# Tuning a minibinder against a 23S rRNA-intervening sequence protein

The target is a 23S rRNA-intervening sequence protein from Bacteroidota.

Target sequence: MQRNEQTKDLPIYKKGEEIYELVSKIVDLIPENNTDLQMVKKEILTDSLLLMVKVAGAEAGALYDVKMECATIIRKAAHNLIVQYHNLEMFNFEEVEYYKMVRDLVEEYRLLFIDWVASFDQSNYMIDRWGLFNPPGVNPDDAGPDDDIPFNPDDFNFED

Starting binder: SELTEQEVAAKILELFVEMFEENNATYDQIFEIAESVFEELLESGVDEEKLEEGMDLFVDLFFFVR

Co-folded model of the target and the binder:
């Protein structure tokens, strides 16, 4: 499947759009003269953007380690969205009860996220020499197509 | 009410994904597509200063972590 056709049709991307639209409507209710709430609004909008932008970035990047890195950023952004309820409540946002709907949508996003990560093509990878985002069975010191690095201790004698 | 840089970045993302897919673009065409998105939104009437701020945010989120 072509990457371009996948992004906007991906269930996770569509859910991210749904979350952004809801978030945008809710934060529009924040009074413009409330500095604390306006800061929370900026943070919430930025994190909800990440739920879409990083899906697009992962699909454009295509390599397994790039997609996994994008996935970790999404996970952090989603967690931040969930906990922002407490800041909205702490700063006395009158309409905070609408934000419970955002948390419900984020839970739906999480389920789609699990399926999306499971779909990553484990054969489309370059070795992550930092050892964080390799497919199963790939080690950071394995020989690979990126062996043009001038210094590679992996080339030498660790077996046999 | 004035658009925030986040709201502009959301508009940029929407059009970016659409154009990227329509052109069957590859990773090396990302900035070319982003430039086309900028030009289209500018022509549609988005304030240039706000569009620049929104594009800076979009690029930051797309390639980097804030």
């Amino acid at each position: 499947m072509q990457r371009n056709e996948q992004t906007k049709d991906l269930p996770i991307y569509k859910k991210g759009e749904e979350i952004y639209e809801l978030v945008s409507k809710i934060v529009d209710l924040i009074p413009e003269n409330n500095t604390d709430l306006q800061m929370v609004k900026k943070e919430i909008l930025t994190d909800s953007l990440l739920l879409m932008v990083k899906v697009a970035g992962a699909e454009a990047g295509a390599l397994y380690d790039v997609k996994m890195e994008c996935a970790t950023i999404i996970r952090k952004a989603a967690h931040n969205l969930i906990v922002q309820y407490h800041n909205l409540e702490m700063f006395n946002f009158e309409e905070v009860e609408y934000y419970k709907m955002v948390r419900d949508l984020v839970e739906e996003y999480r389920l789609l996220f699990i399926d999306w990560v499971a779909s990553f093509d484990q054969s489309n990878y370059m070795i992550d020499r930092w050892g964080l985002f390799n497919p199963p069975g790939v080690n950071p010191d394995d020989a690979g197509p990126d062996d043009d690095i001038p210094f590679n201790p992996d080339d030498f004698n660790f077996e046999d | 009410s004035e658009l925030t840089e986040q709201e502009v970045a959301a508009k940029i993302l929407e059009l970016f994904v659409e154009m990227f897919e329509e052109n069957n673009a590859t990773y090396d065409q990302i900035f070319e597509i982003a430039e086309s998105v900028f030009e289209e939104l500018l022509e549609s009437g988005v304030d240039e200063e706000k569009l620049e701020e929104g594009m800076d945010l979009f690029v930051d989120l797309f390639f980097f972590v804030r």

All structures and binding effects here come from computed models of the complex, and none is measured.

## The C-terminal loop and the start of helix 1

Step 1 is F62H+F64I, in the binder's C-terminal loop. F62 lies against target V53, A56 and G57, while F64 only grazes target K54. After these mutations, the binder is predicted to bind more loosely. H62 keeps the same neighbors, and I64 reaches target E69 and C70. A polar ring may suit that nonpolar patch poorly, though either mutation could be responsible.

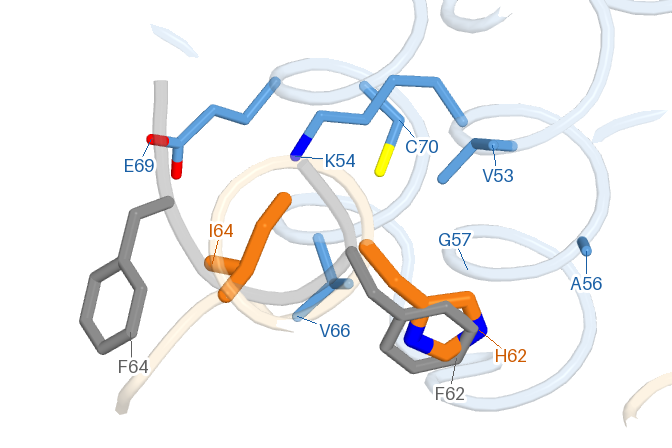
F62H+F64I near target V53, A56, G57, E69 and C70, with old side chains gray, new ones orange and target residues blue. Throughout, dashed lines are the polar contacts of just the one model drawn; a bond that most other predictions lack is treated as absent in the text.

Step 2 is Q6H+Y27R. Q6, in helix 1, rests on target L45, T46 and L49, and loop residue Y27 on target A60 and G61. When the pair is modeled, the complex is stabilized, so this becomes the parent (the best design so far). H6 keeps both leucines and hydrogen-bonds to T46, while R27 meets E159 and D160 in the target's acidic tail. The binder also resettles, forming backbone hydrogen bonds from its N24 and A25 to A60. Any of these could contribute.

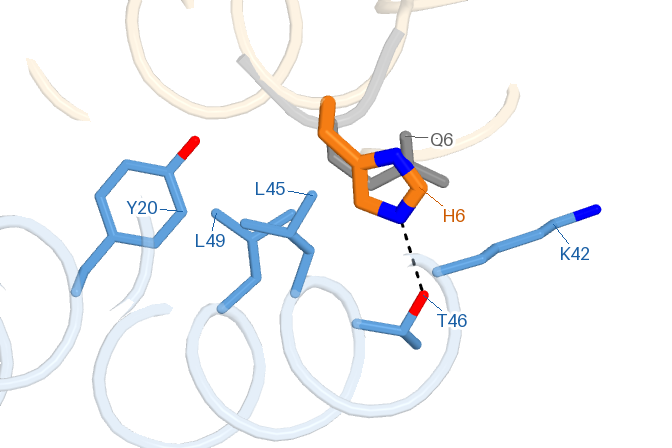
Q6H beside target L45, T46 and L49.

Step 3 tries H6L+E21T in helix 1. H6 holds the hydrogen bond to target T46, and binder E21 now just brushes target Q6. Edited this way, the binder is expected to bind less strongly. L6 adds contact with target Y20 but cannot hydrogen-bond through its side chain, and T21 stays peripheral. The binder moves, and its F62 loses a backbone bond to target K54. The lost polar contacts plausibly outweigh the added packing.

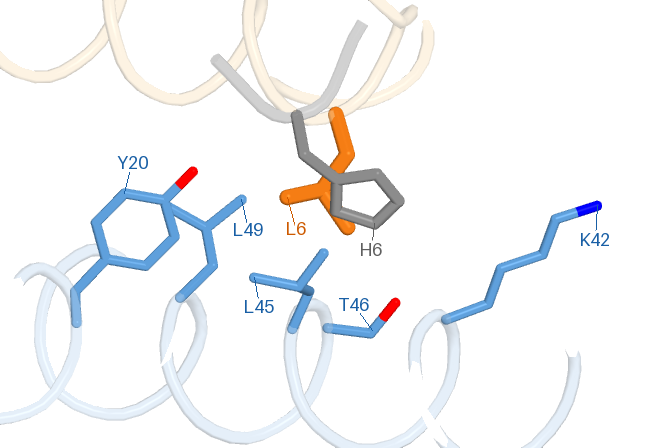
H6L among target Y20, L45, T46 and L49.

Step 4 is A10W+T26H. A10, in helix 1, touches target Y20, and loop residue T26 has marginal contact with target E159. The pair seems to leave predicted affinity intact, and the parent stays. W10 spreads over target E17, Y20, E21 and M52, while H26 finds no lasting partner. The binder shifts and loses the backbone bonds to A60, which may cancel what the large ring adds.

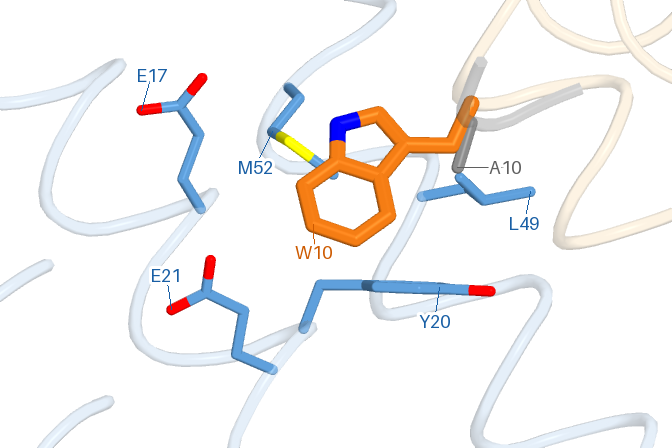
A10W facing target E17, Y20, E21 and M52.

Step 5 is H6R+N24F. H6 sits by target L45, T46 and L49, and loop residue N24 bonds to the backbone of target A60 and touches A62. With these mutations, the modeled binder holds the target much less firmly. R6 keeps the histidine's partners and adds a bond to the backbone of target K42, while F24 loses the A60 bond. Arginine beside a lysine could be unfavorable, as could an exposed phenylalanine, but the contacts don't explain so large a drop.

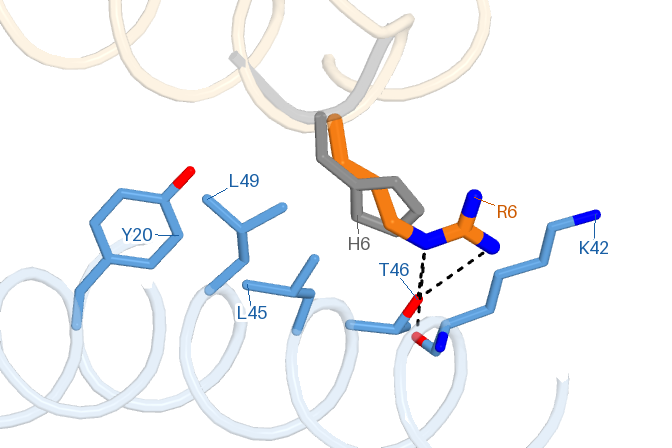
H6R next to target K42, L45, T46 and L49.

## The ends of helices 1 and 3 and their loops

Step 6 is F20I+L61F. F20, late in helix 1, rests on target A60. L61, in helix 3, nestles among target L49, L50 and V53, with a backbone hydrogen bond to K54. After the change, predicted binding is far weaker. The model cannot place the binder reliably, so there are no new contacts to interpret. The ring may be too bulky for the leucine's site, or position 20 may need its phenylalanine.

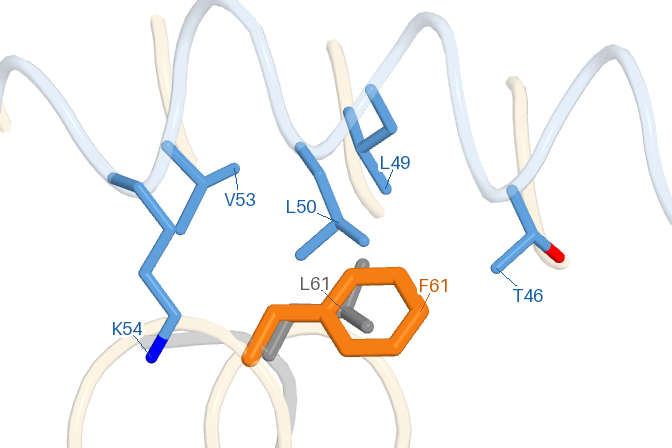
L61F with target L49, L50, V53 and K54.

Step 7 pairs N23P with F64Y. N23, at the end of helix 1, skims target R3, E59 and A60, and F64 skims target K54. When this is modeled, the complex is essentially unaffected, and neither mutation is kept. P23 remains at the edge, and Y64 leans on target I73. Neither old side chain has much contact to lose, which probably explains the tolerance.

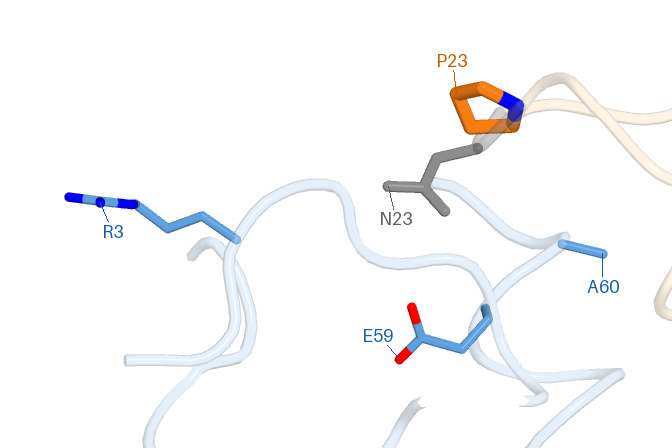
N23P near target R3, E59 and A60.

Step 8 is T26I+L61M. T26 hardly reaches target E159, whereas L61 occupies the site formed by target L49, L50 and V53. So edited, the binder is expected to bind less strongly. M61 keeps the leucine's contacts and I26 grazes target A60, but the binder moves, losing the backbone bonds to A60 and the contact of its L13 with target Y13. Flexible methionine may seat helix 3 less well, although step 4 also changes T26 and loses those bonds.

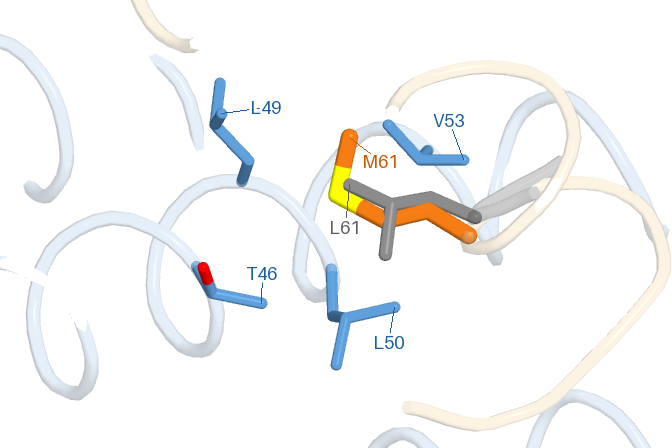
L61M against target L49, L50 and V53.

## The middle of helix 1 and the following loop

Step 9 is L13V+E14K. L13 contacts target Y13, M52 and V53, and E14 has no consistent partner. The pair seems to enhance predicted affinity and becomes the parent. V13 keeps M52 and V53, while K14 lies along target E17 and forms a salt bridge with target E21. Binder V17 and F58 also pick up target K8 and V53, respectively. Putting a positive charge opposite these glutamates is the likeliest reason, though the smaller valine may help the fit.

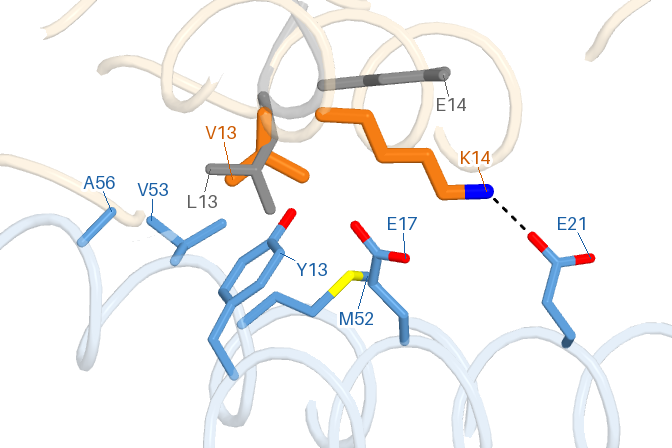
L13V+E14K opposite target Y13, E17, E21, M52 and V53.

Step 10 is N23D+A25L. N23 lightly touches target E59, A60 and A62, and A25 bonds to A60 through its backbone. With these mutations, the modeled binder holds on about as firmly, so the parent stands. D23 rests against A62, and L25 retains the bond, presumably because it doesn't depend on the side chain.

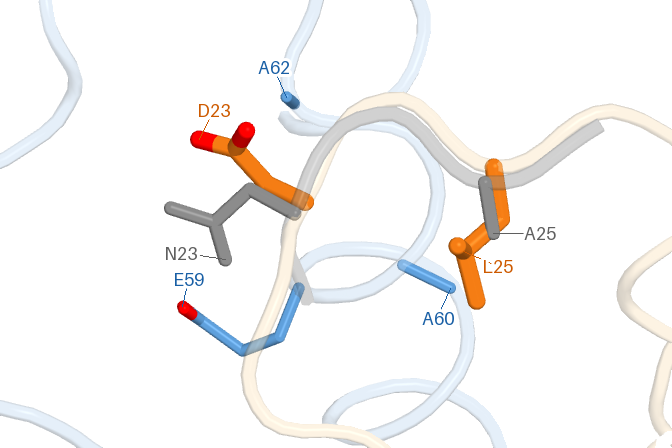
N23D+A25L beside target E59, A60 and A62.

## Helix 3 and the flanking contacts

Step 11 is L61I+F62Y. L61 contacts target L49, L50 and V53, F62 covers target V53, A56 and G57, and both backbones bond to K54. After these substitutions, the binder is predicted to bind more loosely. I61 keeps every partner, while Y62 loses A56. Isoleucine's branching near the backbone may fit less well, or the tyrosine hydroxyl may be unwelcome on a nonpolar surface.

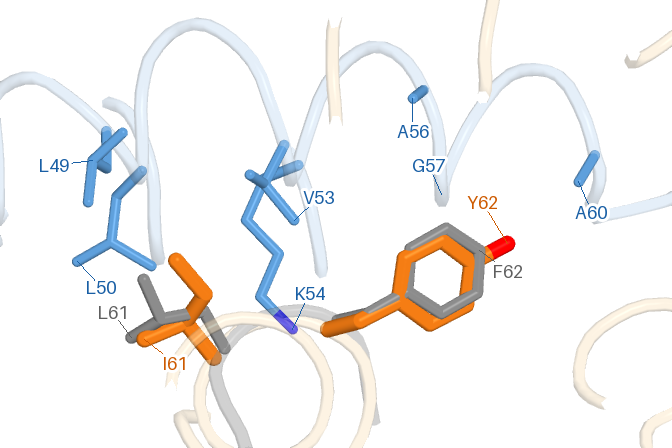
L61I+F62Y over target L49, L50, V53, K54, A56 and G57.

Step 12 is K14H+N24K. K14 touches target E17 and pairs with target E21, while N24 contacts target A60 and A62. When both are modeled, the complex is about as stable, and the parent is retained. H14 trades the salt bridge for a hydrogen bond to E17, which may be a fair substitute. K24 keeps A62 but loses the backbone bond to A60, suggesting that this loss alone doesn't account for step 5.

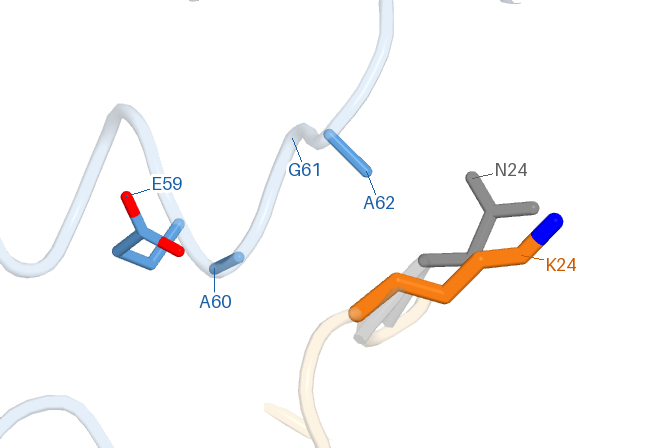
N24K near target E59, A60, G61 and A62.

Step 13 tests A25L+V65G. A25 has its backbone bond to target A60, and V65, in the C-terminal loop, scarcely meets target I73. With this edit, the binder is expected to bind about as strongly, so nothing carries forward. L25 keeps the bond and adds packing against A60, while G65 hovers near target L50 and K54. Both side chains appear to matter little here.

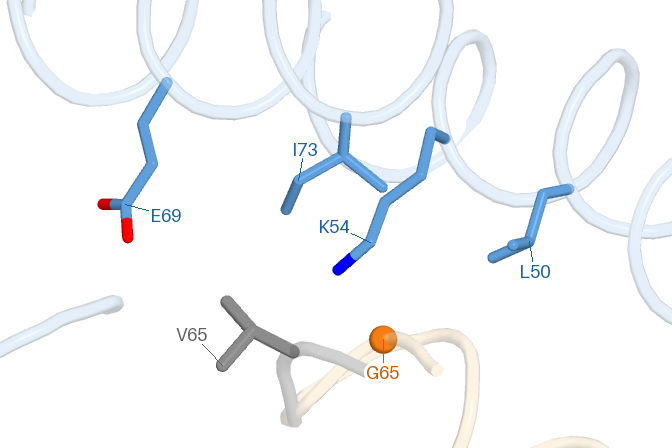
V65G near target L50, K54 and I73.

Step 14 is E7D+F62L. E7, in helix 1, sits close to the like-charged target D28, and F62 lies over target V53, A56 and G57. The pair seems to leave predicted affinity unchanged and is not adopted. D7 hydrogen-bonds to target Y20 and S24. L62 keeps only V53 and the backbone bond to K54. Either a gain offsets a loss, or the ring at 62 contributes little.

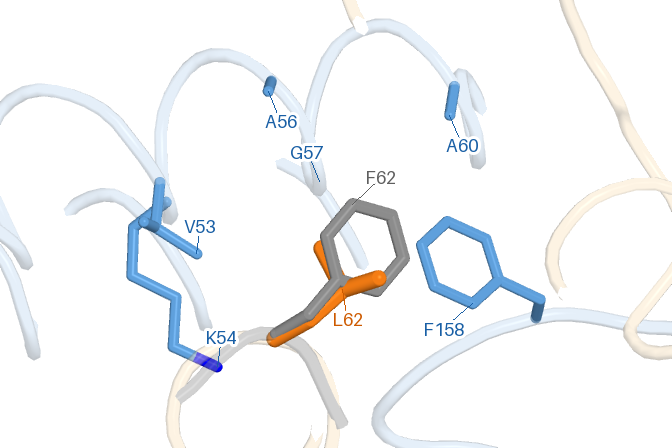
F62L by target V53, K54, A56 and G57.

Step 15 is F20N+L61I. F20 rests on target A60, and L61 on target L49, L50 and V53. With these mutations, the modeled binder holds the target far less firmly. N20 nearly loses A60, while I61 again keeps the leucine's contacts. Step 11 shares L61I and falls less, which points to the loss of F20, as step 6 might too. The ring could support the binder's own fold as well as the interface.

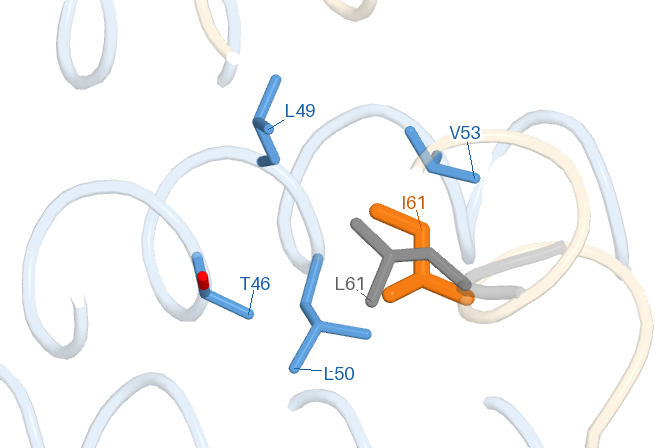
L61I against target L49, L50 and V53.

## The face of helix 1 and the C-terminal loop

Step 16 is A10F+F62G. A10 touches only target Y20, while F62 covers target V53, A56 and G57. After this exchange, the binder is predicted to bind tighter, and it becomes the parent. F10 reaches target Y20, E21, L49 and M52, and G62 keeps just the backbone bond to K54. The binder repositions: K14 switches its salt bridge to target E17, binder E21 bonds to target T7, and F63 now lies on the patch F62 occupied. Tryptophan at 10 brings no net gain in step 4, so the benefit may depend on ring size or on the rearranged loop.

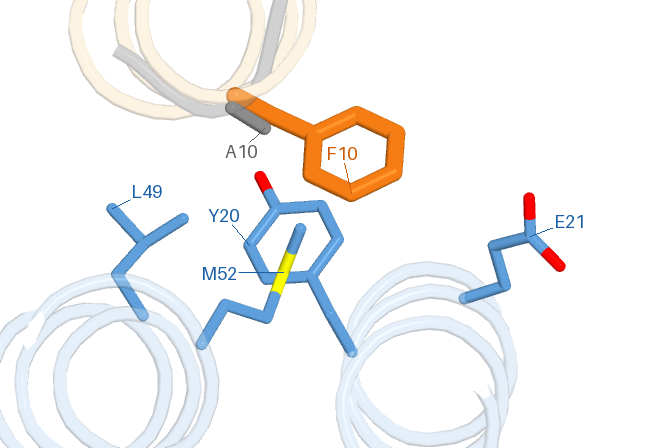
A10F among target Y20, E21, L49 and M52.

Step 17 is F10A+V13A. F10 spans target Y20, E21, L49 and M52, and V13 contacts target M52 and V53. When the two alanines are modeled, the complex is greatly destabilized. A10 retains only Y20, and A13 is almost out of reach of V53. Trimming both probably leaves the hydrophobic center underfilled, and K14 regaining its salt bridge to target E21 doesn't compensate.

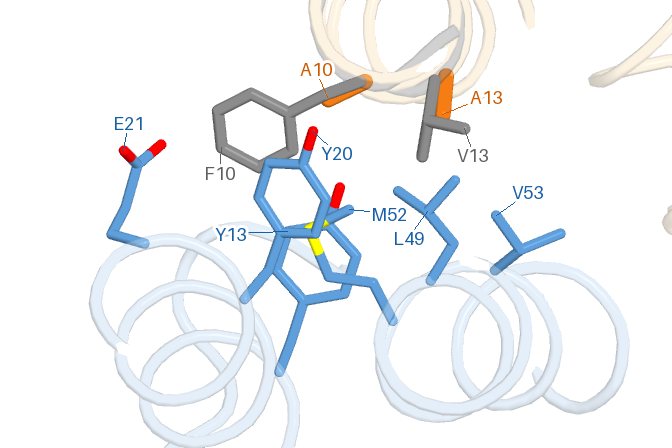
F10A+V13A facing target Y20, E21, L49, M52 and V53.

Step 18 is E21N+F63Q. Binder E21 hydrogen-bonds to target T7, including its backbone, and F63 covers target A56, G57 and A60. Changed like this, the binder is expected to bind less strongly. N21 keeps the bond to the T7 backbone and touches target Q6, but Q63 leaves the patch and only grazes target K54 and I73. The binder shifts, and F10 loses target L49. Uncovering the nonpolar patch is a likely cost, along with weaker anchoring at T7.

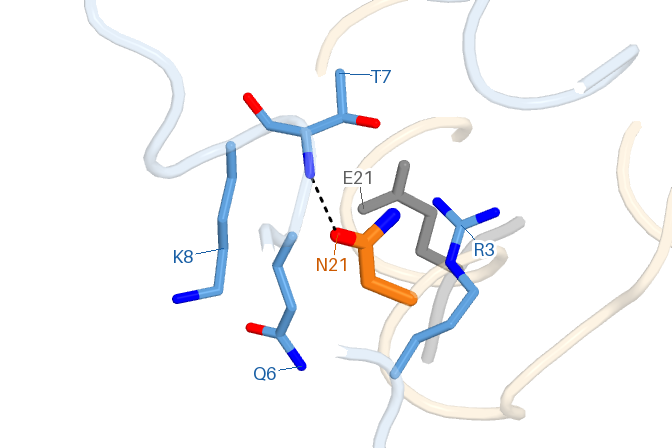
E21N near target Q6, T7 and K8.

Step 19 is A9L+F64H. A9, in helix 1, lightly touches target L49, and F64 now rests on target A60. The pair seems to diminish predicted affinity sharply. L9 contacts target L49 and V53, while H64 moves to target V66 and hydrogen-bonds to E69. The binder is displaced, with H6 losing its backbone bond to target Y20 and F10 losing target E21. Leucine may wedge helix 1 out of place, or the loop may miss the nonpolar ring.

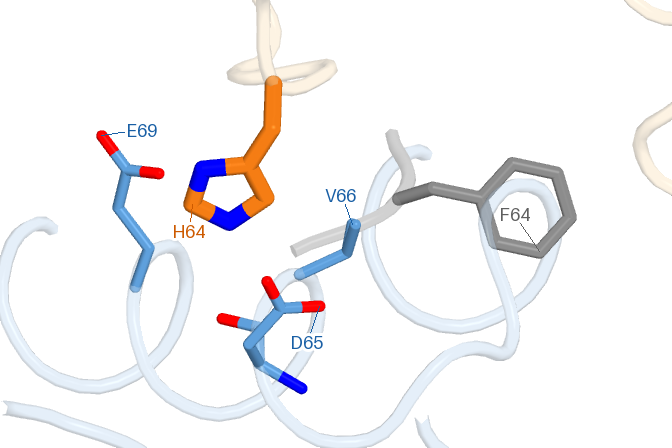
F64H near target D65, V66 and E69, with the old binder overlaid on the new pose.

## What this target wants from a binder

The best design is the one from step 16, carrying Q6H+A10F+L13V+E14K+Y27R+F62G. Its interface is modeled with confidence, and it is predicted to bind far better than the start.

Final binder: SELTEHEVAFKIVKLFVEMFEENNATRDQIFEIAESVFEELLESGVDEEKLEEGMDLFVDLGFFVR

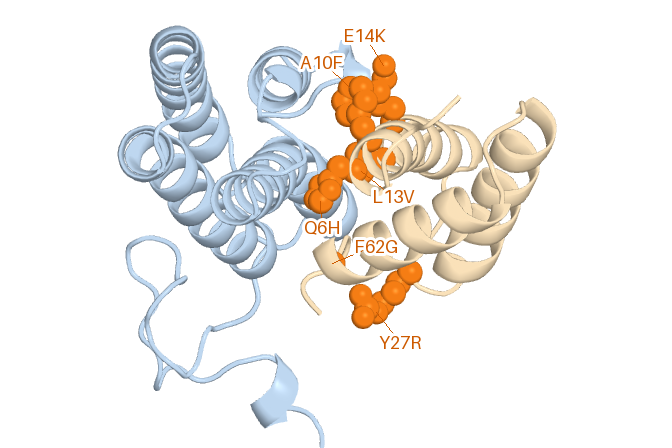
The whole final complex, with the target pale blue, the binder pale orange and side chains that differ from the start as orange spheres.

Mutations come in pairs throughout, so preferences at single positions are inferences. The predictions favor a well-filled hydrophobic center, with binder F10 and V13 over target Y20, L49, M52 and V53, and L61 against target L49, L50 and V53. They also favor nonpolar cover for target A56, G57 and A60, supplied by binder F20, F63 and F64. Position 62 can be glycine when F63 takes over its patch.

Around that center, the models favor histidine at binder position 6, bonding to target T46, and lysine or histidine at 14, facing target E17 and E21. Glutamate at binder position 21 anchors to target T7. Positions 23, 25 and 65 look tolerant of the changes tried.

The predictions argue against shrinking 10 and 13 together, replacing F20 or L61, enlarging A9, or putting polar residues at 63 and 64. Extra contacts are a poor guide by themselves, since several variants gain them and are still predicted to bind more weakly.